Shaping an antibody to the surface of a VOC domain protein

The surface covered by the antibody ran from a partly hydrophobic patch among the target's helices, across its strands, to loops rich in charged side chains. The target was a VOC domain-containing protein from a mine drainage metagenome, and the binder was an Fv, a pair of antibody variable domains. All structures and binding effects here were predicted by a model, and experiments might show something different.

Target sequence: MNATSAMTLTRLVLGVSDIEISERFYRDVLGLPTQRSGDTVTVRWPAFTLELHERPPSDRGKFSFGFQVGAAADVDLWAQRLRAARADIVSGPATHGSSRSLFCVDPDNYEIEIFFAG

Starting antibody: VH: EVKLDETGGGLVQPGRPMKLSCVASGFLEDLRRVNWVRQSPEKGLEWVAQITAKRHGLETYYSDSVKGRFTISRDDSKSSVYLQMNNLRVEDMGIYYCTGLGLDDLYWGQGTSVTVSS VL: DVVMTQTPLSLPVSLGDQASISCRSSQSFLDPFGSKLFRWYLQKPGQSPKVLIYKVSNRDSGVPDRFSGSGSGTDFTLKISRVEAEDLGVYFCSQSFDHTYTFGGGTKLEIK

Predicted structure:
């Protein structure tokens, strides 16, 4: 049985100015399973792929993307990890109803939410 | 491009309040952070306060020297950021600059002079 | 918290000289994320500071290529290859972390 009958969003591609710096952020600070191939870094989850390509970044500050965590307290643990890495937290952690979130930026100022959906 | 224009400075007696305004040309929401920075001969450039963008919850941050006395606020409908300064002290004297952080660009206003004298 | 120490405090030069200004942070920013908020400024008399260099080494729009920034970790340098009269004034460095800004004490570039 096919549970999906329509298009599914499974890939985001971003331009980054320095692929080595971006690789370190996503691999070492966010703890993601990165794979490097030349000027490309890829992070694969079962249902989604993030690709970073070394090229001029654009449209920063006009959108965000998010990483969901399993508990509200996990958002605070990620804030501590980001601060220890001297990453730039632009807001939070903060609670909104039953959800909790923070926003940070990556090396190219792409806005990233780390959130518990509630 | 964003231009910042500070007003509201002048002469004030110790213990009295004063309110500074900073008007931004362009979209204030494009500034992820707006700061007040002051400058005096004795202490040089000194960060005072920050407010984040509305999409980031209008979070406020203060230097230890002004906590409890100063309040930063913003009103996006007026493209304005304010600094309410209560219980002014002689050590608060200086030129107050409004600064705004877009992506990598940091915009500075021309400054407004605050003189605290009896 | 973070302290930014500039040297020298005063730098007398002749026009055409090379000038070098140092800024040292009390905390290491080997992680590129901390260093991306590092800036150099020039302030001329009666004016607000103007950004010269952002992200350690990137010249702001309209800044001549005789200005260059470098550094990593705790040590950052601004160089001027050939000083011109318009370059005179006070130079500041700054770093931002966790919503706070810290500025260096300034270096006055002046004629001998």
């Amino acid at each position: 049985m096919n549970a999906t009958s329509a298009m599914t969003l499974t890939r985001l591609v971003l331009g980054v100015s320095d692929i080595e710096i971006s690789e370190r952020f996503y691999r070492d600070v966010l703890g993601l399973p990165t794979q490097r191939s030349g000027d490309t870094v890829t992070v694969r989850w079962p249902a989604f792929t993030l690709e970073l390509h070394e090229r001029p970044p654009s449209d920063r500050g006009k959108f965000s993307f998010g990483f969901q965590v399993g508990a509200a307290a996990d958002v605070d643990l990620w804030a501590q990890r980001l601060r220890a890495a001297r990453a730039d937290i632009v807001s939070g952690p903060a609670t909104h109803g039953s959800s909790r979130s923070l926003f940070c930026v990556d090396p190219d100022n792409y806005e990233i939410e780390i959130f518990f959906a509630g | 491009e964003v231009k910042l224009d500070e007003t509201g400075g002048g002469l004030v007696q110790p213990g009295r309040p004063m309110k500074l305004s900073c008007v931004a040309s362009g979209f204030l929401e494009d500034l992820r952070r707006v700061n007040w920075v002051r400058q005096s001969p004795e202490k040089g450039l000194e960060w005072v306060a920050q407010i984040t963008a509305k999409r980031h919850g209008l979070e406020t941050y203060y230097s230890d020297s002004v906590k409890g006395r100063f309040t930063i606020s913003r009103d996006d409908s007026k493209s304005s950021v304010y600094l309410q300064m209560n219980n002014l002290r002689v050590e608060d004297m200086g030129i107050y600059y409004c600064t705004g952080l877009g992506l990598d660009d940091l915009y500075w206003g021309q400054g407004t002079s605050v003189t605290v004298s009896s | 918290d973070v302290v930014m120490t500039q040297t020298p405090l005063s730098l007398p030069v002749s026009l055409g000289d090379q000038a070098s200004i140092s800024c040292r942070s009390s905390q290491s920013f080997l992680d590129p994320f901390g260093s991306k908020l590092f800036r150099w400024y020039l302030q001329k008399p009666g004016q607000s500071p103007k950004v010269l260099i952002y992200k350690v080494s990137n010249r702001d729009s309209g800044v001549p290529d005789r200005f260059s920034g470098s550094g990593s970790g705790t040590d950052f340098t601004l160089k001027i290859s050939r000083v011109e009269a318009e370059d005179l004034g006070v130079y500041f460095c700054s770093q931002s972390f966790d919503h706070t800004y810290t500025f260096g004490g300034g270096t006055k570039l002046e004629i001998k």

Residues were numbered sequentially along each chain, without an antibody numbering scheme. Each design was made from, and compared with, the best sequence so far, called the parent sequence.

The first design combined heavy-chain D104G with light-chain Q27Y/P32G. Heavy-chain D104 had hydrogen-bonded to target N109 and light-chain Q27 to target R86, while light-chain P32 had rested on target I21 and R24. Binding was expected to stay about the same. The glycines gave up nearly all contact, whereas the tyrosine kept the bond to target R86 and also lay against it. Gains may have offset losses, or these contacts may have mattered little. The swaps were not kept.

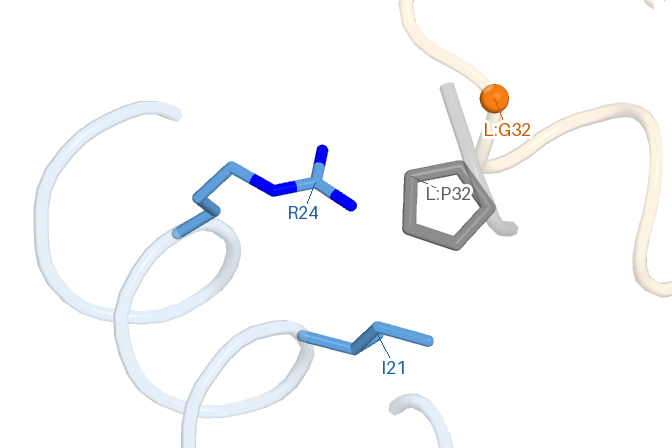
Light-chain P32G beside target I21 and R24, with the old side chain in gray, the new residue in orange and the target's residues in blue. The close-ups each come from a single predicted structure, whose polar contacts are dashed; only those that persist from model to model count as bonds in the text.

The second design paired heavy-chain H56N with light-chain G34E. The histidine had packed against target V90, S91 and F103 and hydrogen-bonded to target E111; the glycine had only grazed target R86. This design was expected to be a much weaker binder and was dropped. No reliable bound structure emerged. Asparagine may have been a poor substitute for a ring that both packed and bonded, although the added glutamate could also have contributed.

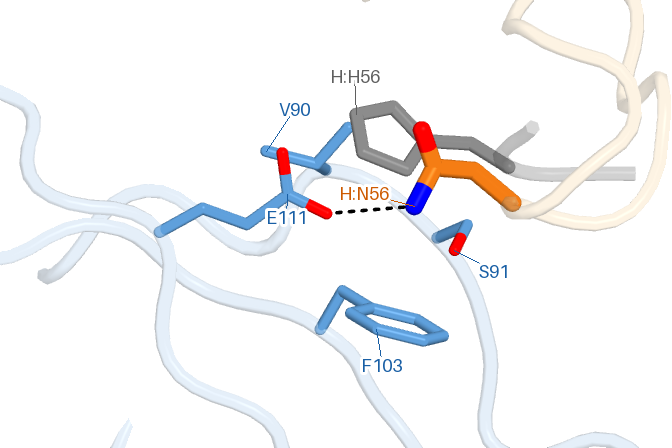
Heavy-chain H56N among target V90, S91, F103 and E111.

Light-chain P32G/F33R/K55L made up the third design. The proline had touched target I21 and R24, the phenylalanine had nestled among target F25, V29, A87 and P107, and the lysine had just reached target P107. A far weaker binder was expected, so the parent sequence stood. The antibody could not be placed with confidence. Since P32G had been tolerated in the first design, a likely cause was the charged arginine facing a hydrophobic patch, though that swap was not isolated.

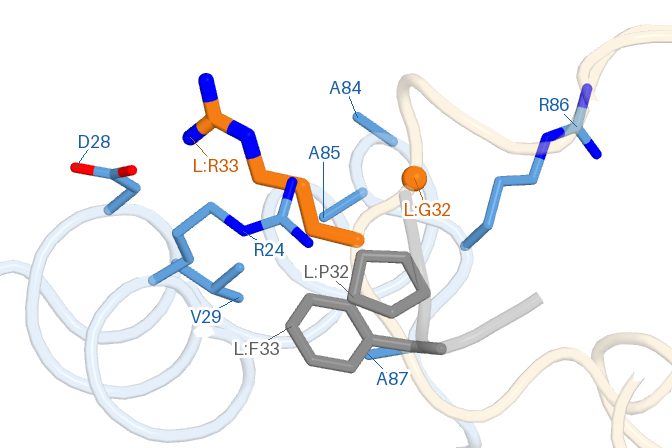
Light-chain F33R and P32G, laid onto the earlier design's pose, near target R24, D28, V29 and A87.

The fourth design joined heavy-chain L103G to light-chain K36R/Y101I. The leucine had leaned on target R60. The lysine had lain against target P107 and bonded to target N109 and the D106 backbone, while the tyrosine had made no lasting contact. The result was expected to be a comparable binder and was not retained. The arginine packed against target P107 and bonded to its backbone, and the glycine's backbone bonded to target N109. Heavy-chain R32 and R33 gained packing on target V90, but heavy-chain D30 lost its salt bridge to target K62, suggesting a roughly even exchange.

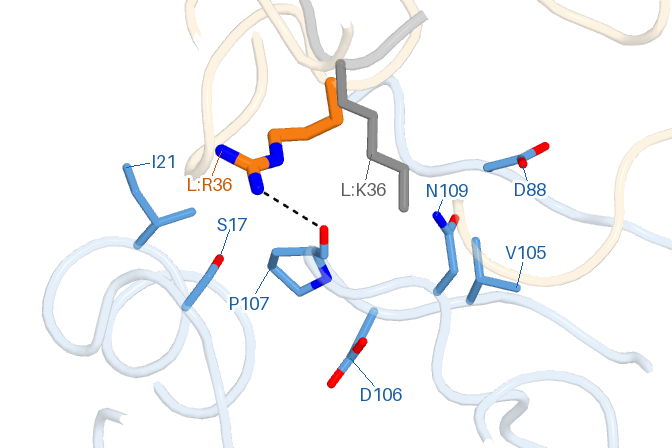
Light-chain K36R near target D88, V105, D106, P107 and N109.

In the fifth design, heavy-chain L103M accompanied light-chain F29K/F33N. The leucine had contacted target R60, light-chain F29 had lain along target R86, and light-chain F33 had covered the hydrophobic patch. The combination was expected to be a much weaker binder and was discarded. Without a trustworthy pose, the cause could only be inferred: asparagine offered little nonpolar surface to the patch, and lysine brought a positive charge near a target arginine.

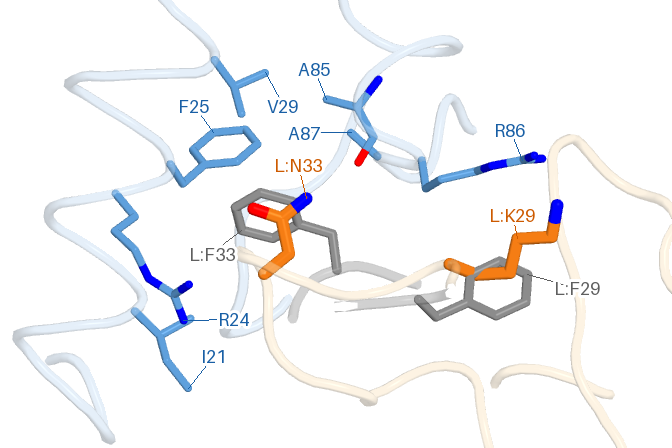
Light-chain F33N and F29K, laid onto the earlier design's pose, with target F25, V29, R86 and A87.

The sixth design carried heavy-chain G57P and light-chain D31G/T100P. Of the old residues, only the aspartate had approached the target, brushing A85. This sequence was expected to be a far weaker binder and was set aside. It gave no dependable complex, and the old contacts did not explain the loss. Proline restricts backbone angles, so either new proline might have distorted a binding loop.

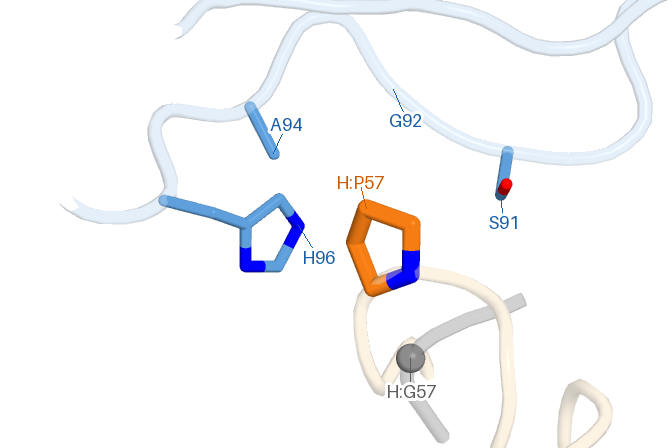
Heavy-chain G57P near target S91, G92, A94 and H96.

The seventh design made the single swap light-chain G34F, at a glycine that had skimmed target R86. It was expected to be neither a stronger nor a weaker binder, and the parent sequence remained. Neighboring light-chain F33 gained contact with target I21, but the new ring found no steady partner and probably buried little of the target.

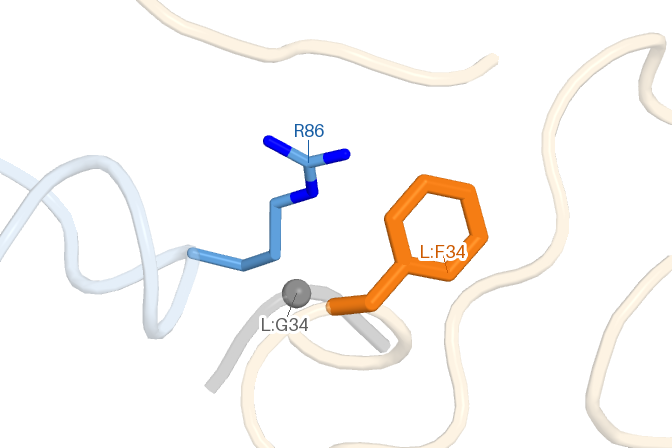
Light-chain G34F beside target R86.

Heavy-chain T52R/L103I and light-chain L37S formed the eighth design. The threonine had grazed target V90, the heavy-chain leucine had rested on target R60, and the light-chain leucine had brushed target D88. A similar binder was expected, and nothing was carried forward. The arginine bonded to the backbone of target V90, and the isoleucine reached target R60 and N109. The light chain lost some contacts with target I21 and R86, which may have cancelled those gains.

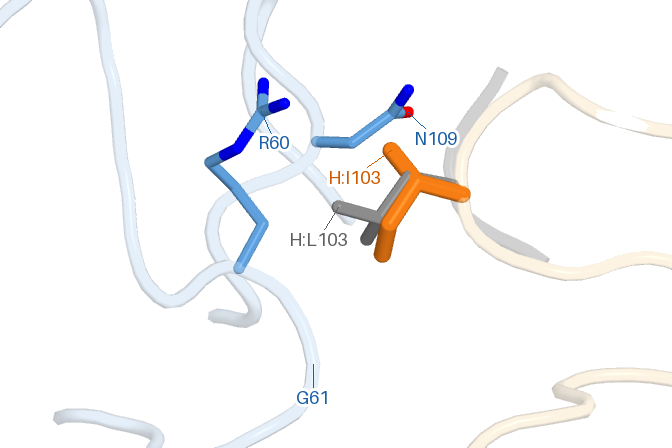
Heavy-chain L103I with target R60, G61 and N109.

The ninth design combined heavy-chain R32V/R33H with light-chain F33M. Both arginines had formed salt bridges with target D88, the second had also bonded to the target's I89 backbone, and the phenylalanine had occupied the hydrophobic patch. Expected to be a much weaker binder, the design was dropped. No convincing pose was found. Removing both positive charges, replacing a flat ring with a flexible chain, or the two together could have been responsible.

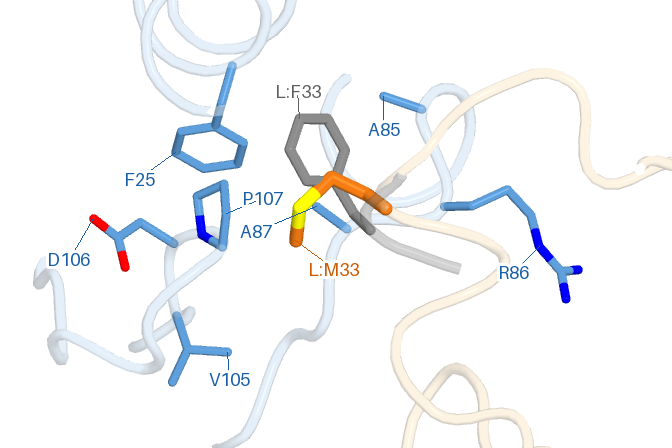
Light-chain F33M near target F25, A87, V105 and P107.

The tenth design introduced heavy-chain D104Q and light-chain D31M/F33I. The heavy-chain aspartate had bonded to target N109, the light-chain aspartate had skimmed target A85, and the phenylalanine had spanned target F25, V29, A87 and P107. It was expected to be a weaker binder and was not kept. The isoleucine reached only target F25 and P107, with the methionine taking over target V29, and the glutamine lost the hydrogen bond. Two aliphatic side chains may have covered the patch less well than one ring, though the lost bond could also have counted.

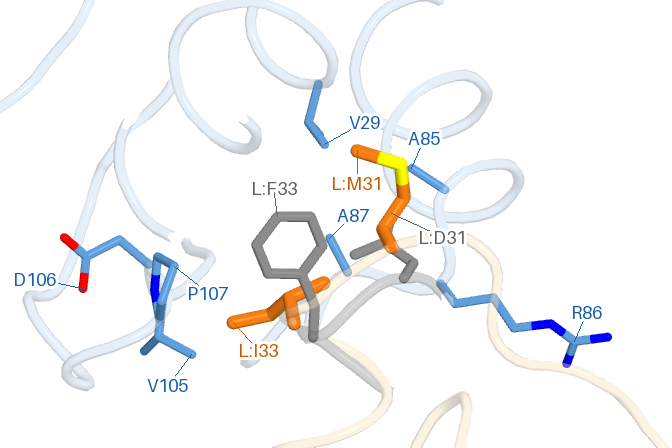
Light-chain F33I and D31M with target V29, A85, A87 and P107.

The eleventh design changed that same patch-covering residue alone, through light-chain F33Y. It was expected to bind about as strongly as the parent sequence, which stayed in place. The tyrosine held contact with target F25, V29 and P107, though not A87. The patch apparently accepted an added hydroxyl when the aromatic ring was preserved.

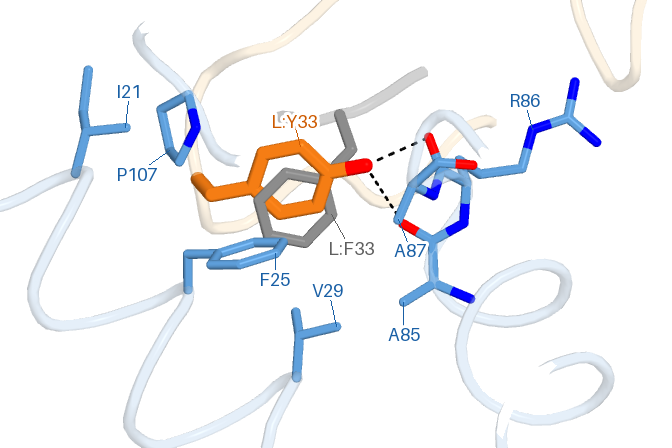
Light-chain F33Y, with the old binder laid onto the new pose, among target F25, V29, A87 and P107.

The twelfth design contained only heavy-chain R33Q. This arginine had formed a salt bridge with target D88 and a hydrogen bond to the target's I89 backbone. The design was expected to be a stronger binder and became the parent sequence. Glutamine bonded instead to the backbone of target V90. Nearby contacts shifted: heavy-chain R32 bonded to target N109 and heavy-chain T52 engaged target S91, while heavy-chain E59 released target S91 and G92. The shorter, neutral side chain may have let the loops settle better against the strand. A salt bridge does not always repay the cost of stripping water from its charges.

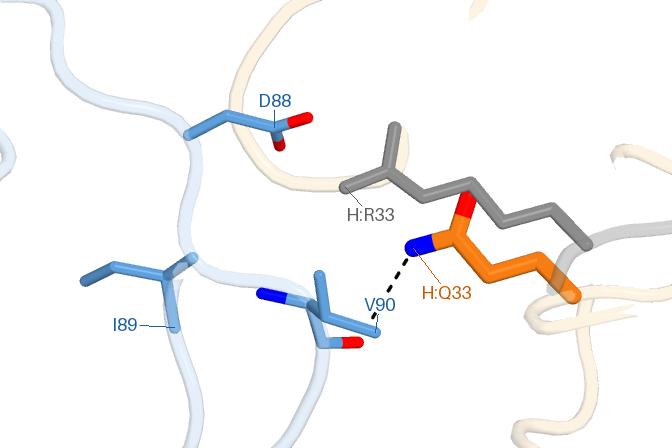
Heavy-chain R33Q beside target D88, I89 and V90.

The thirteenth design paired heavy-chain R32K with light-chain K36R. In the new parent sequence, the arginine had bonded to target N109 and lain against target E111, while the lysine had only brushed target D88 and V105. A stronger binder was expected, and both swaps were carried forward. The new lysine packed against target V90, and the new arginine lightly touched target D88, V105 and P107. Both swaps preserved charge, suggesting a benefit of shape, but the contacts did not clearly explain it and neither swap was tested alone.

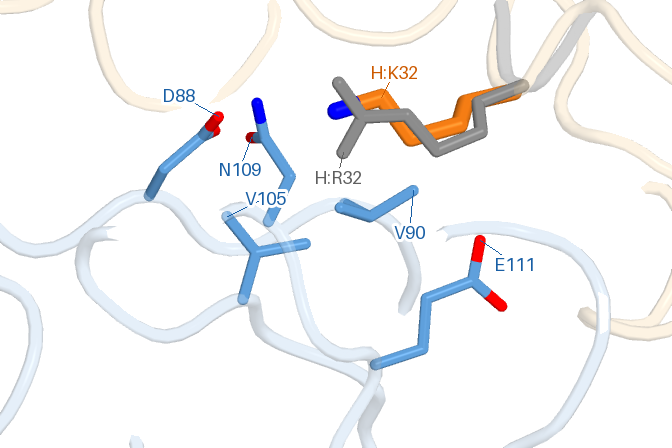
Heavy-chain R32K near target D88, V90, V105, N109 and E111.

Heavy-chain G57Y/D105F and light-chain D31G made up the fourteenth design. The glycine had just reached target H96, and neither aspartate had held any steady contact. This design was expected to be a stronger binder, and all three swaps entered the parent sequence. The tyrosine lay against target H96 and F103, while the other new residues made no lasting contact. Heavy-chain E59 also reached target H96, and light-chain H99 traded packing on target V90 for a bond to the target's G92 backbone. Added aromatic packing was a plausible cause, though not an isolated one. The presence of D31G here also pointed toward the prolines as the trouble in the sixth design.

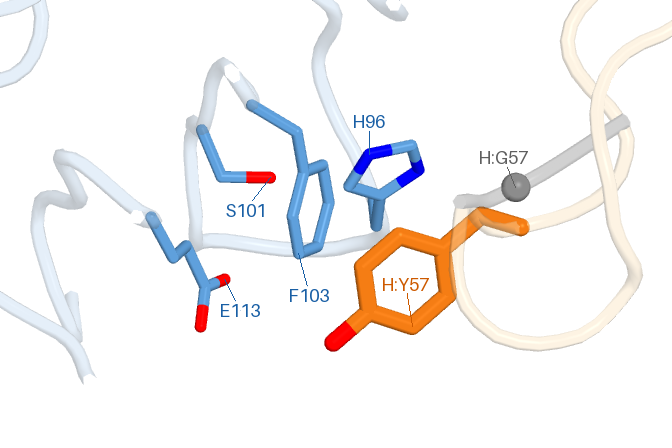
Heavy-chain G57Y with target H96, S101, F103 and E113.

The fifteenth design joined heavy-chain L106M to light-chain L30E/G34F. Neither leucine had steadily touched the target, and the glycine had grazed target A85 and R86. It was expected to be an essentially equivalent binder and was not adopted. The phenylalanine now packed against target R86, and light-chain R36 engaged target D88, V105 and N109, but light-chain P32 lost target I21. As in the seventh design, a ring at this position seemed tolerated without adding much.

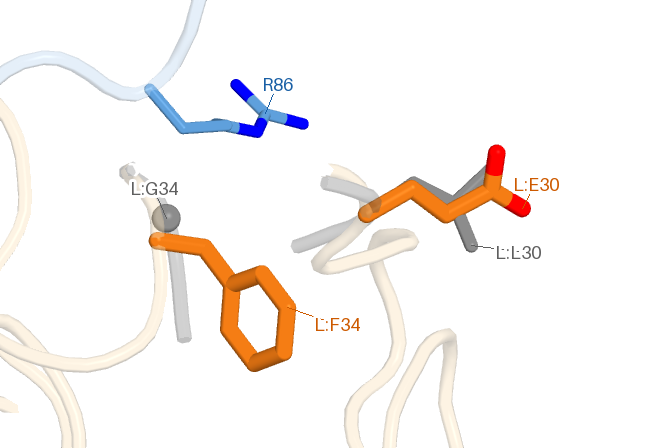
Light-chain G34F and L30E near target R86.

The best design overall was therefore the fourteenth, carrying heavy-chain R32K/R33Q/G57Y/D105F and light-chain D31G/K36R. It was expected to be a much stronger binder than the starting antibody, and its interface was modelled with confidence.

Final antibody: VH: EVKLDETGGGLVQPGRPMKLSCVASGFLEDLKQVNWVRQSPEKGLEWVAQITAKRHYLETYYSDSVKGRFTISRDDSKSSVYLQMNNLRVEDMGIYYCTGLGLDFLYWGQGTSVTVSS VL: DVVMTQTPLSLPVSLGDQASISCRSSQSFLGPFGSRLFRWYLQKPGQSPKVLIYKVSNRDSGVPDRFSGSGSGTDFTLKISRVEAEDLGVYFCSQSFDHTYTFGGGTKLEIK

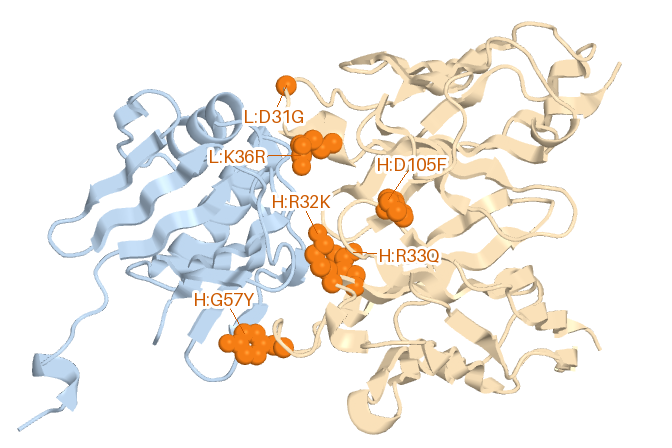
The whole final complex, with the target in pale blue, the binder in pale orange and side chains that differ from the start as orange spheres.

On the target's strands, the predictions favored rings and neutral hydrogen bonding: heavy-chain H56 against target S91, F103 and E111, heavy-chain Y57 against target H96 and F103, and heavy-chain Q33 bonded to the target's V90 backbone. Only the glutamine's benefit was shown by a single swap. On the patch of target F25, V29 and P107, they favored phenylalanine or tyrosine at light-chain position 33. The preferred design also paired heavy-chain K32 with light-chain R36, laid light-chain F29 and F97 against target R86, and kept salt bridges from heavy-chain D30 and R55 and light-chain D98 to target K62, E111 and R83, respectively. Judging from combined swaps, the predictions disfavored nonaromatic residues at light-chain position 33, loss of the heavy-chain H56 ring, removal of both positive charges at heavy-chain positions 32 and 33, and new prolines in the binding loops.